# Substitutions in a minibinder against RecX

The target is the regulatory protein RecX from Chromatiales.

Target sequence: MRAKRSGDGKADDWTAASVEAAAVGLLARREHSRAELSRKLGDRGVPAELMETVLDALAERGLQSDARYAEALFTSRIGRRHGPARIRRELQERGVSATIVEAALEAAEVDWFELAREARRRRFGDTPPAEWNERVRQSRFLEYRGFTSDQVRFALAREHD

Starting binder sequence: SLFKLIRELFAAINGKPRDDDDDFFPPPGSPAASERRKFLRELAKELIKRLLEEERRRRRRRR

Modelled complex:
């Protein structure tokens, strides 16, 4: 009896169990957004329909959560004194919905004005810039960090005695 | 392949979370995060058992 099979022995036999195992292996290392998991599993050749079914089940069980992912990213970037516009873009690039991003931003309860001031002090020292050229340089740094124009203005303002 | 996947699961079970991603996103230190990691590792062990049993049945059918 001859057994001749196309594709025999290949790992193209993805099942719900093996997709779940691959996803669980990734999540055991760190949080992932759903879009991150989808990309990594897709790169391994997981069929889209099977992937969607497994990821839906993992999200339902709370093992994967875009909301938790967003909150963790905000916490990490706030610790680096990044501004809200940069963090928002970063989460959007990772496929987190705008609704979840805005909820995480609001839940962070951060004084973004003071955080911008802390970012300035840490990079340039405690004394606000007096000269126009230095104010422009520091403004560009804070804008790159993702702070809004009002937050930048606050961060560069002189304190009263 | 199945063997590669099982090796990845063993690595995830036995490896400590560390800064392999260089501060990309360290997990929170909360008790809830710790419990979720423990659950994920136990789930990974169960998935390994299921994958090995499926392969054992597959080899028997080919005999």
């Amino acid at each position: 009896m001859r057994a001749k099979r196309s594709g025999d022995g290949k790992a193209d036999d993805w099942t719900a169990a093996s997709v779940e195992a691959a996803a669980v292996g990734l999540l055991a290392r760190r949080e992932h957004s759903r879009a991150e998991l989808s990309r990594k599993l897709g790169d391994r050749g997981v069929p889209a329909e099977l992937m969607e079914t497994v990821l839906d089940a993992l999200a339902e069980r709370g093992l994967q959560s875009d909301a938790r992912y967003a909150e963790a990213l905000f916490t990490s970037r706030i610790g680096r004194r990044h501004g809200p516009a940069r963090i928002r873009r970063e989460l959007q690039e990772r496929g987190v919905s705008a609704t979840i991003v805005e909820a995480a931003l609001e839940a962070a309860e951060v004084d973004w004005f003071e955080l911008a001031r802390e970012a300035r002090r840490r990079r340039f020292g405690d004394t606000p810039p007096a000269e126009w050229n230095e104010r422009v340089r520091q403004s560009r740094f804070l804008e790159y960090r993702g702070f809004t124009s009002d937050q930048v203005r606050f961060a560069l303002a002189r304190e009263h005695d | 392949s199945l063997f590669k996947l099982i090796r990845e699961l063993f690595a995830a079970i036995n490896g400590k979370p560390r800064d392999d991603d260089d501060d990309f996103f360290p997990p929170p230190g909360s008790p809830a995060a710790s419990e979720r990691r423990k659950f994920l590792r136990e789930l990974a062990k169960e998935l390994i058992k299921r994958l090995l049993e499926e392969e054992r049945r597959r080899r028997r059918r080919r005999r």

All structures and binding effects described here are computed, not measured.

## 1. E8Q, D21N, R36E, R37E

Our calculations indicate that E8Q, D21N, R36E and R37E together strongly disfavor complex formation. In the starting binder, E8, D21 and R36 form salt bridges with target R44, R30 and E31, respectively, while R37 hydrogen-bonds to the backbone of target A28 and R29. Neutralizing two charges and reversing two others plausibly undoes this pairing, although the mutant has no reliable pose to inspect. The starting binder remains the working design.

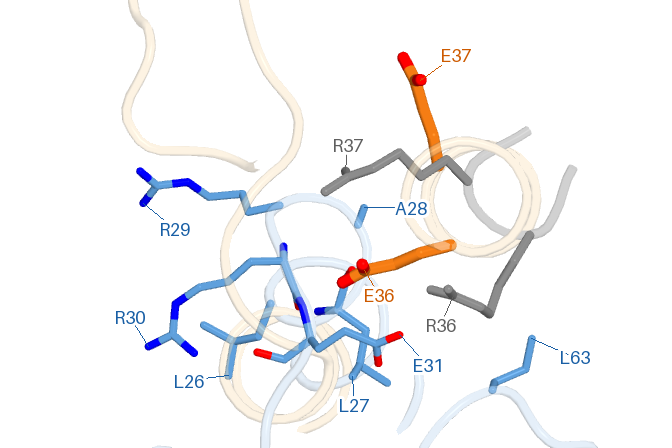
R36E and R37E laid onto the earlier pose near target A28, R29 and E31, with old side chains gray, new ones orange and target residues blue. The close-ups each come from a single predicted structure, whose polar contacts are dashed; the discussion ignores those that don't recur across predictions.

## 2. L9F, D23N, F25Q, A44I

The predicted effect of L9F, D23N, F25Q and A44I is a large decrease in binding, again without a dependable pose. Binder L9 and A44 face target A21 and V24, where larger side chains may not fit. The loop substitutions give up the charge that pairs with target R80 and the ring that rests on target Y69, A72 and L73. None is kept.

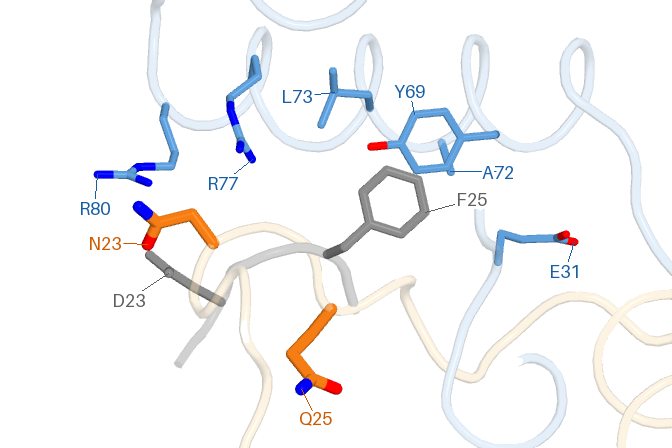
F25Q and D23N with target E31, Y69, A72, L73 and R80.

## 3. S1G, P17V, F24S, F39A

Once S1G, P17V, F24S and F39A are made, the binder is expected to grip the target more tightly. Its new V17 settles against target R29, which proline only grazed. Binder R36 gains hydrogen bonds to the backbone of target L27 and L63, and binder L9 reaches target V24. These gains may outweigh the packing that the two phenylalanines provided against target R30, R94 and L63. All four substitutions enter the working design.

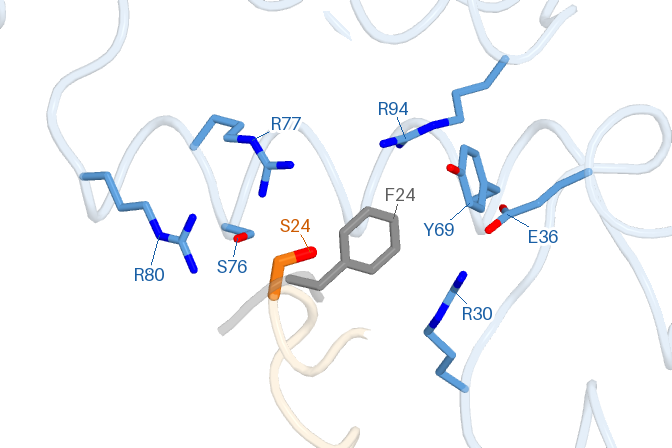
F24S with target R30, S76, R77, R80 and R94.

## 4. E8T, L9F, R36L, L40F

The E8T, L9F, R36L, L40F mutant is dropped, with far weaker predicted binding and no trustworthy pose. Leucine cannot reproduce binder R36's hydrogen bonds or salt bridge, and threonine removes the charge facing target R44. Phenylalanines at binder positions 9 and 40 may also crowd the surface around target V24.

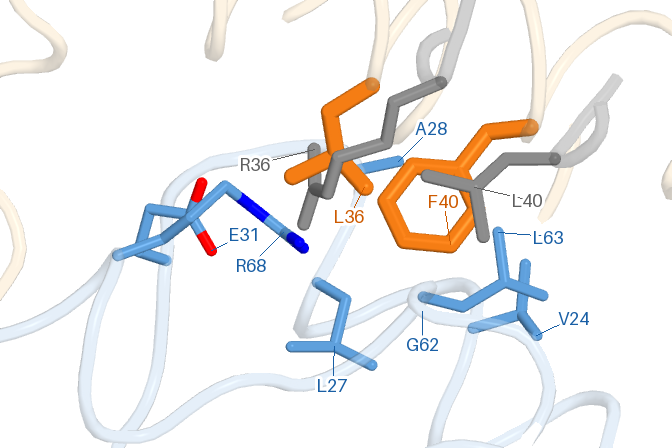
R36L and L40F with target V24, L27, A28, E31 and L63.

## 5. R18L, P26D, R36K, E54M

Calculations suggest that R18L, P26D, R36K and E54M disfavor the complex, so they are set aside. Binder K36 keeps the salt bridge to target E31 but loses both backbone hydrogen bonds, suggesting that arginine supplies more than charge. Binder D26 hydrogen-bonds to the backbone of target E31 but brings a like charge close to it. In helix 2, M54 touches target T15 without glutamate's hydrogen bond.

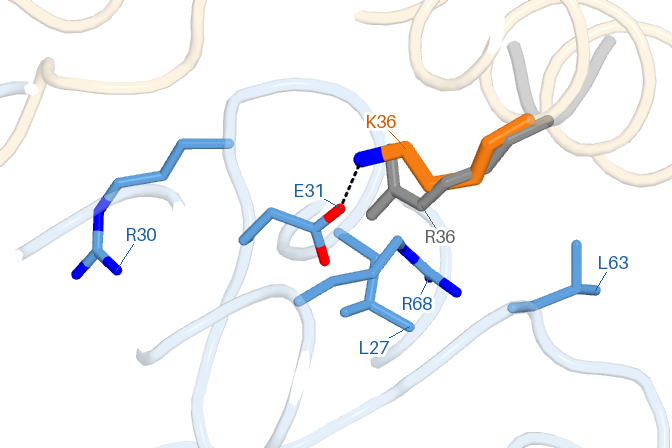
R36K with target L27, E31, L63 and R68.

## 6. A12V, D22E, P27L, P28A

For A12V, D22E, P27L and P28A, the computed change in binding is an increase. In helix 1, the binder's A12 only brushed target A28, whereas valine lies against both V24 and A28. In the loop, binder L27 adds contact with target E31, while E22 and A28 make no lasting contact. Better nonpolar packing is a plausible cause, and the gain comes despite losing the salt bridge from binder E8 to target R44. The mutant becomes the working design.

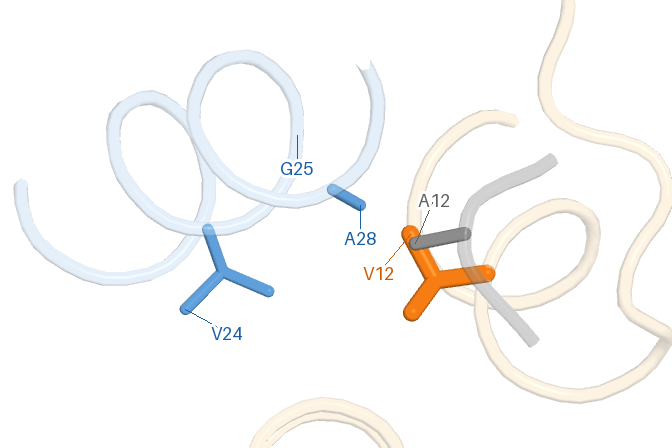
A12V with target V24, G25 and A28.

## 7. V17Y, R18W, D23Q, E54S

With V17Y, R18W, D23Q and E54S in place, the modelled grip loosens. Both new rings touch target A28, but binder F25 loses its contacts with target Y69, A72 and L73, perhaps because the loop rearranges. Serine at binder position 54 no longer reaches target T15. The working design is unchanged.

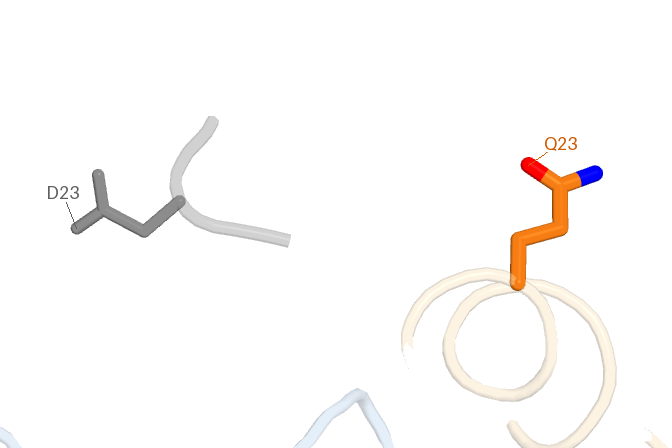
D23Q, with the old binder laid onto the new pose and no target residue close enough to draw.

## 8. S24T, F25L, L27F, L43N

The S24T, F25L, L27F, L43N mutant is predicted to bind less well and is dropped. Binder L25 still covers target Y69, A72 and L73, though not S76, which now hydrogen-bonds with binder T24. Binder N43 trades packing on target V24 for a hydrogen bond to E20 and contact with L63. That exchange may be costly, as may the loss of binder R36's bond to the target L63 backbone.

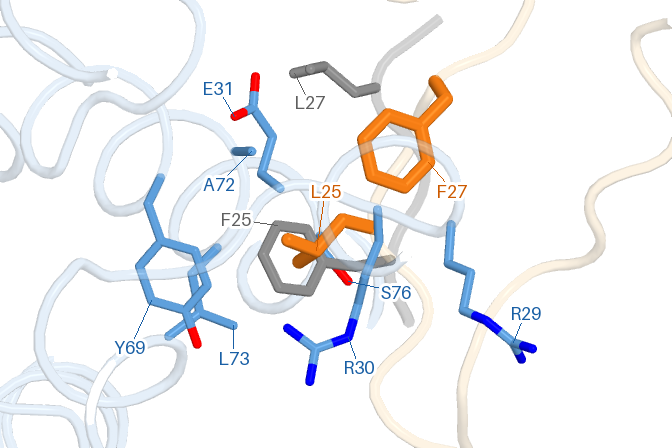
F25L and L27F with target R30, E31, Y69, A72, L73 and S76.

## 9. D19L, F25L, L40M, E54K

By our calculations, D19L, F25L, L40M and E54K work against complex formation and are not kept. Binder L25 again misses target S76, M40 loses target L63, and K54 leaves target T15. A new salt bridge from binder E46 to target R61 apparently does not compensate.

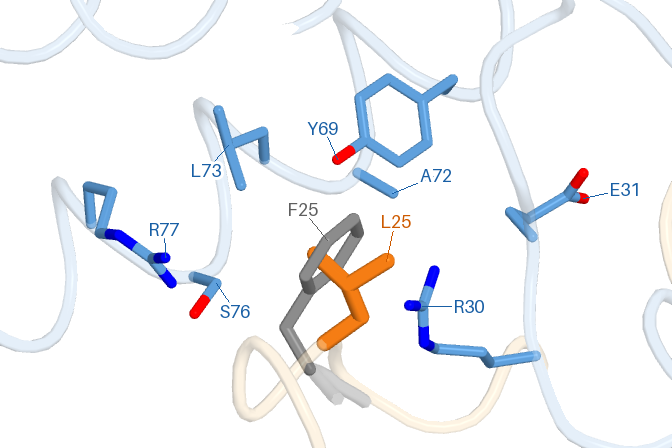
F25L with target Y69, A72, L73 and S76.

## 10. E8D, L27Q, L40Q, L47V

The expected result of E8D, L27Q, L40Q and L47V is a decrease in binding. Binder Q40 hydrogen-bonds to the target L27 backbone but abandons packing on target V24 and L63, while binder R36 loses both backbone bonds. The shorter V47 also falls short of target V24. Thinner nonpolar coverage probably contributes, and the working design stands.

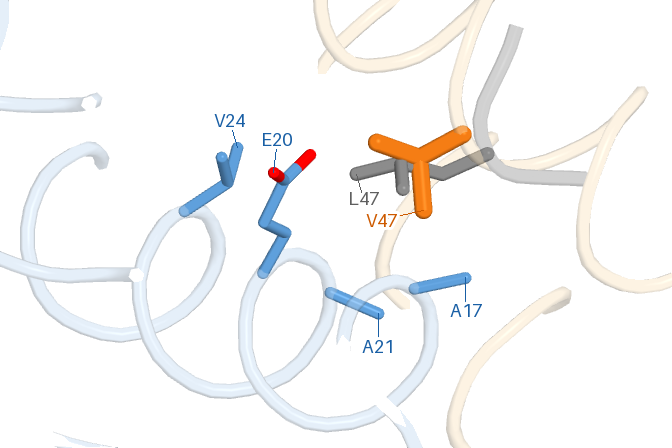
L47V with target A17, E20, A21 and V24.

## 11. F25S, L47H, L51N, R58A

Once F25S, L47H, L51N and R58A are introduced, the predicted grip is far looser, and no pose is credible. The two helix 2 leucines had covered the target helix from A17 to V24, a largely nonpolar face that probably suits histidine and asparagine poorly. The binder's loop loses its ring at the same time, so the causes cannot be separated. The mutant is discarded.

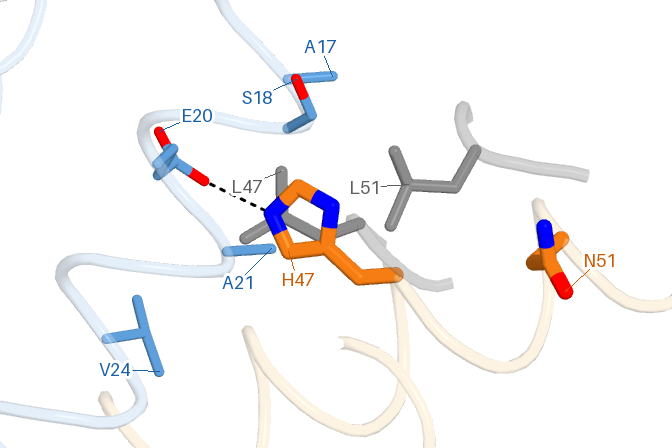
L47H and L51N with target A17, S18, E20, A21 and V24.

## 12. V12T, P26D, L47F, E54N

The V12T, P26D, L47F, E54N mutant is dropped, as its computed binding is much weaker. Binder T12, similar in shape to valine but polar, loses target V24, as does binder L9. Binder F47 loses target A17, and N54 loses target T15. Both binder helices seem to fit less well, even though the salt bridge to target R44 returns.

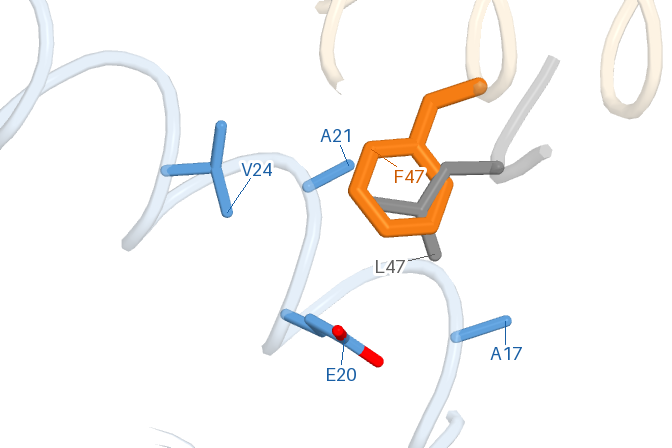
L47F with target A17, E20, A21 and V24.

## 13. V17P, R18K, D19I, F25S

Our calculations show V17P, R18K, D19I and F25S to be roughly neutral toward complex formation. Binder S25 gives up all the ring's contacts, while binder D20 gains a salt bridge to target R30 and P26 meets target T75. These may compensate, and the result suggests that the ring is dispensable in some loop sequences. The working design stays.

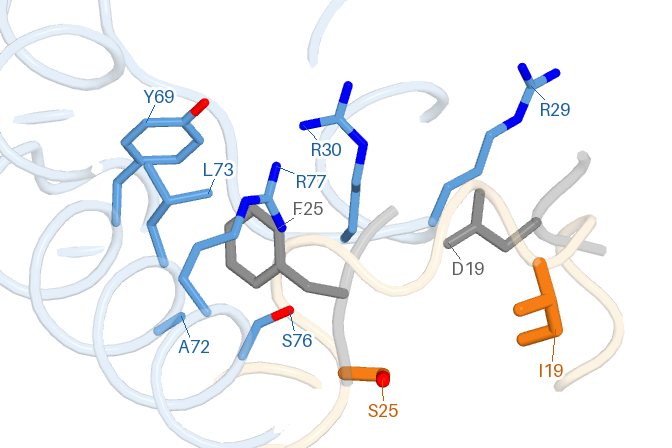
F25S and D19I with target R29, R30, Y69, A72, L73 and S76.

## 14. D19R, F25P, R36L, E54L

For D19R, F25P, R36L and E54L, modelled binding decreases and the pose shifts. Binder P25 retains most of the ring's packing and adds a backbone hydrogen bond with target E31. However, binder L36 offers only nonpolar contact with target L27 and L63, L54 leaves target T15, and helix 1 loses target V24. Losing the arginine's polar anchoring may contribute to the shift. Nothing is carried forward.

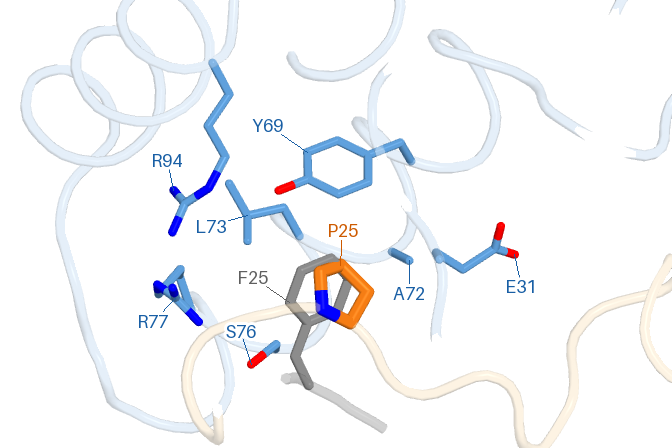
F25P with target E31, Y69, A72, L73 and S76.

## 15. S24F, F25A, L27A, R56E

After S24F, F25A, L27A and R56E, the binder is expected to hold about as tightly as the working design, which is retained. Binder F24 takes over target Y69, A72 and L73 from position 25 and also touches target R30. The loop can apparently supply this ring from either position.

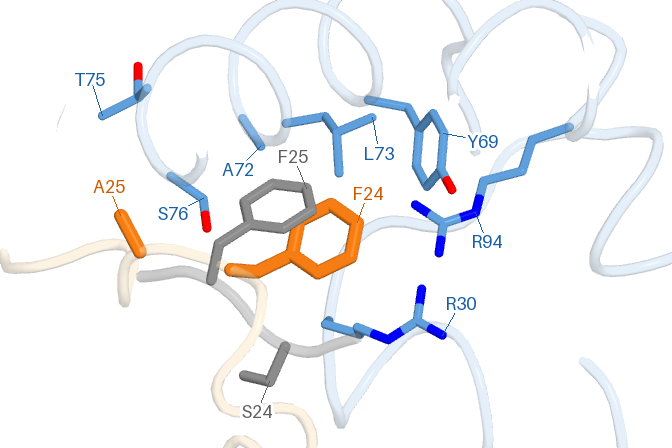
S24F and F25A near target R30, Y69, A72 and L73, with the old binder laid onto the new pose.

## 16. V17R, F25I, L27Y, L51F

The V17R, F25I, L27Y, L51F mutant has weaker predicted binding and is dropped. Binder R17 places a positive charge beside target R29, and I25 misses target S76. Binder F51 reaches target A21, but its bulk may disturb its neighbors: L47 loses target V24, and R50 loses its salt bridge to target E20.

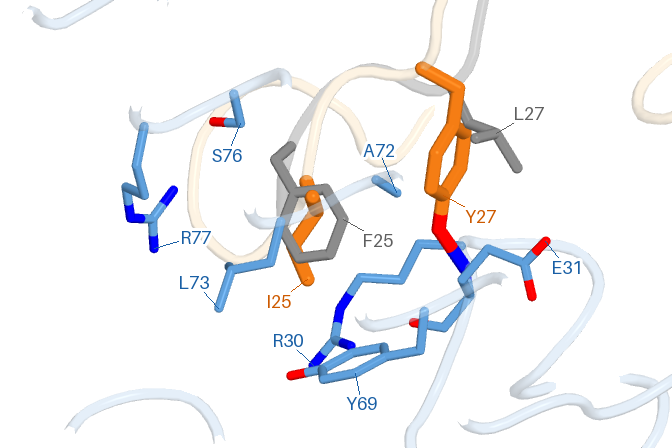
F25I and L27Y with target E31, Y69, A72, L73 and S76.

## 17. E8R, L27A, L51A, E54F

The calculations indicate that E8R, L27A, L51A and E54F strongly disfavor the complex, and they are not kept. Binder R8 sits near target R44, where repulsion is likely. Binder A51 and F54 lose hold of target A17, S18 and T15, apparently freeing that end of helix 2. Binder L9 and L47 both lose target V24.

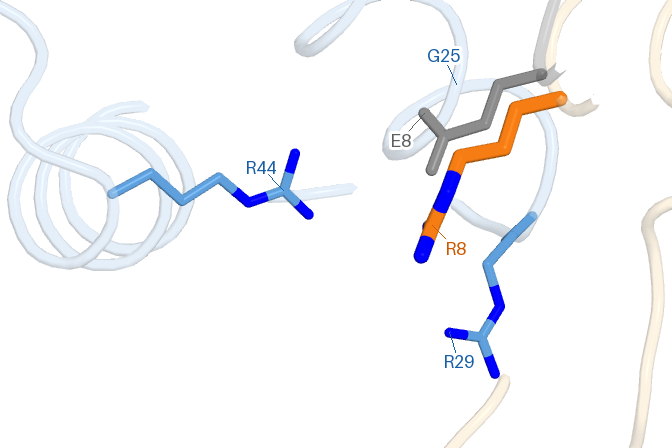
E8R with target G25, R29 and R44.

## 18. D20S, F25R, L43Y, R58E

The computed effect of D20S, F25R, L43Y and R58E is a decrease in binding, so the working design stays. Binder Y43 hydrogen-bonds to target E20 and extends to target L58, R61 and L63. Meanwhile, binder S20 loses the salt bridge to target R29, and R25 finds no stable partner. The loop's losses may mask a useful tyrosine, but it is not tested alone.

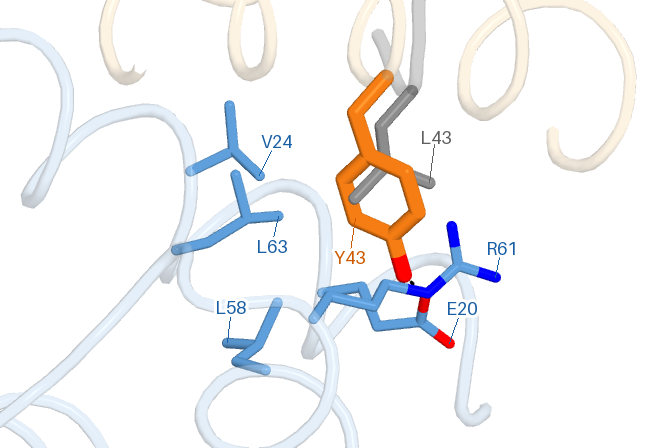
L43Y with target E20, V24, L58, R61 and L63.

## The final design

The best design is mutant 6, which carries S1G, A12V, P17V, D22E, F24S, P27L, P28A and F39A. It is predicted to bind far better than the starting binder, with a confidently modelled interface.

Final binder sequence: GLFKLIRELFAVINGKVRDDDEDSFPLAGSPAASERRKALRELAKELIKRLLEEERRRRRRRR

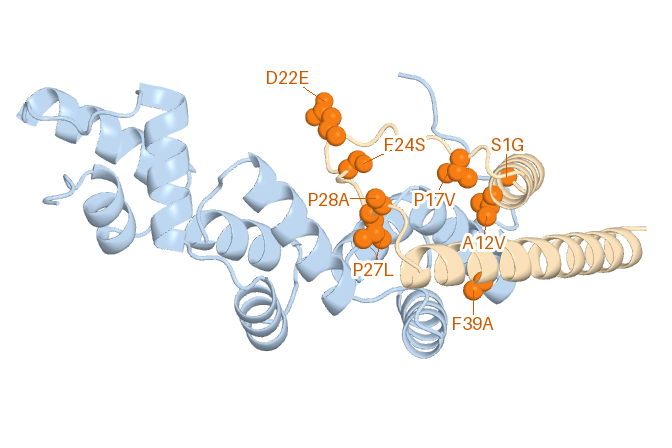
The final complex, with the target pale blue, the binder pale orange and side chains that differ from the start as orange spheres.

## What RecX wants from a binder

Every mutant combines several substitutions, so preferences at single positions are inferences.

The predictions favor aliphatic side chains along the target helix from A17 to A28, especially around V24. The binder supplies leucines at 5, 9, 40, 43, 47 and 51, and valine at 12. Mutants that make these positions polar, smaller or aromatic all fare worse.

They also favor arginine at binder position 36, which pairs with target E31 and hydrogen-bonds to the backbone of target L27 and L63. Even the lysine mutant loses those backbone bonds. Glutamate at binder position 54 bonds to target T15, and every mutant replacing it is predicted to be weaker.

The binder's loop is more forgiving. Valine at 17 and leucine at 27 add packing, and aspartates at 20 and 21 complement target R29 and R30. A phenylalanine at 24 or 25 covers target Y69, A72 and L73, although one mutant breaks even without it.

The predictions argue against placing like charges beside target R29, E31 or R44, and against trading nonpolar contact with target V24 for a polar bond.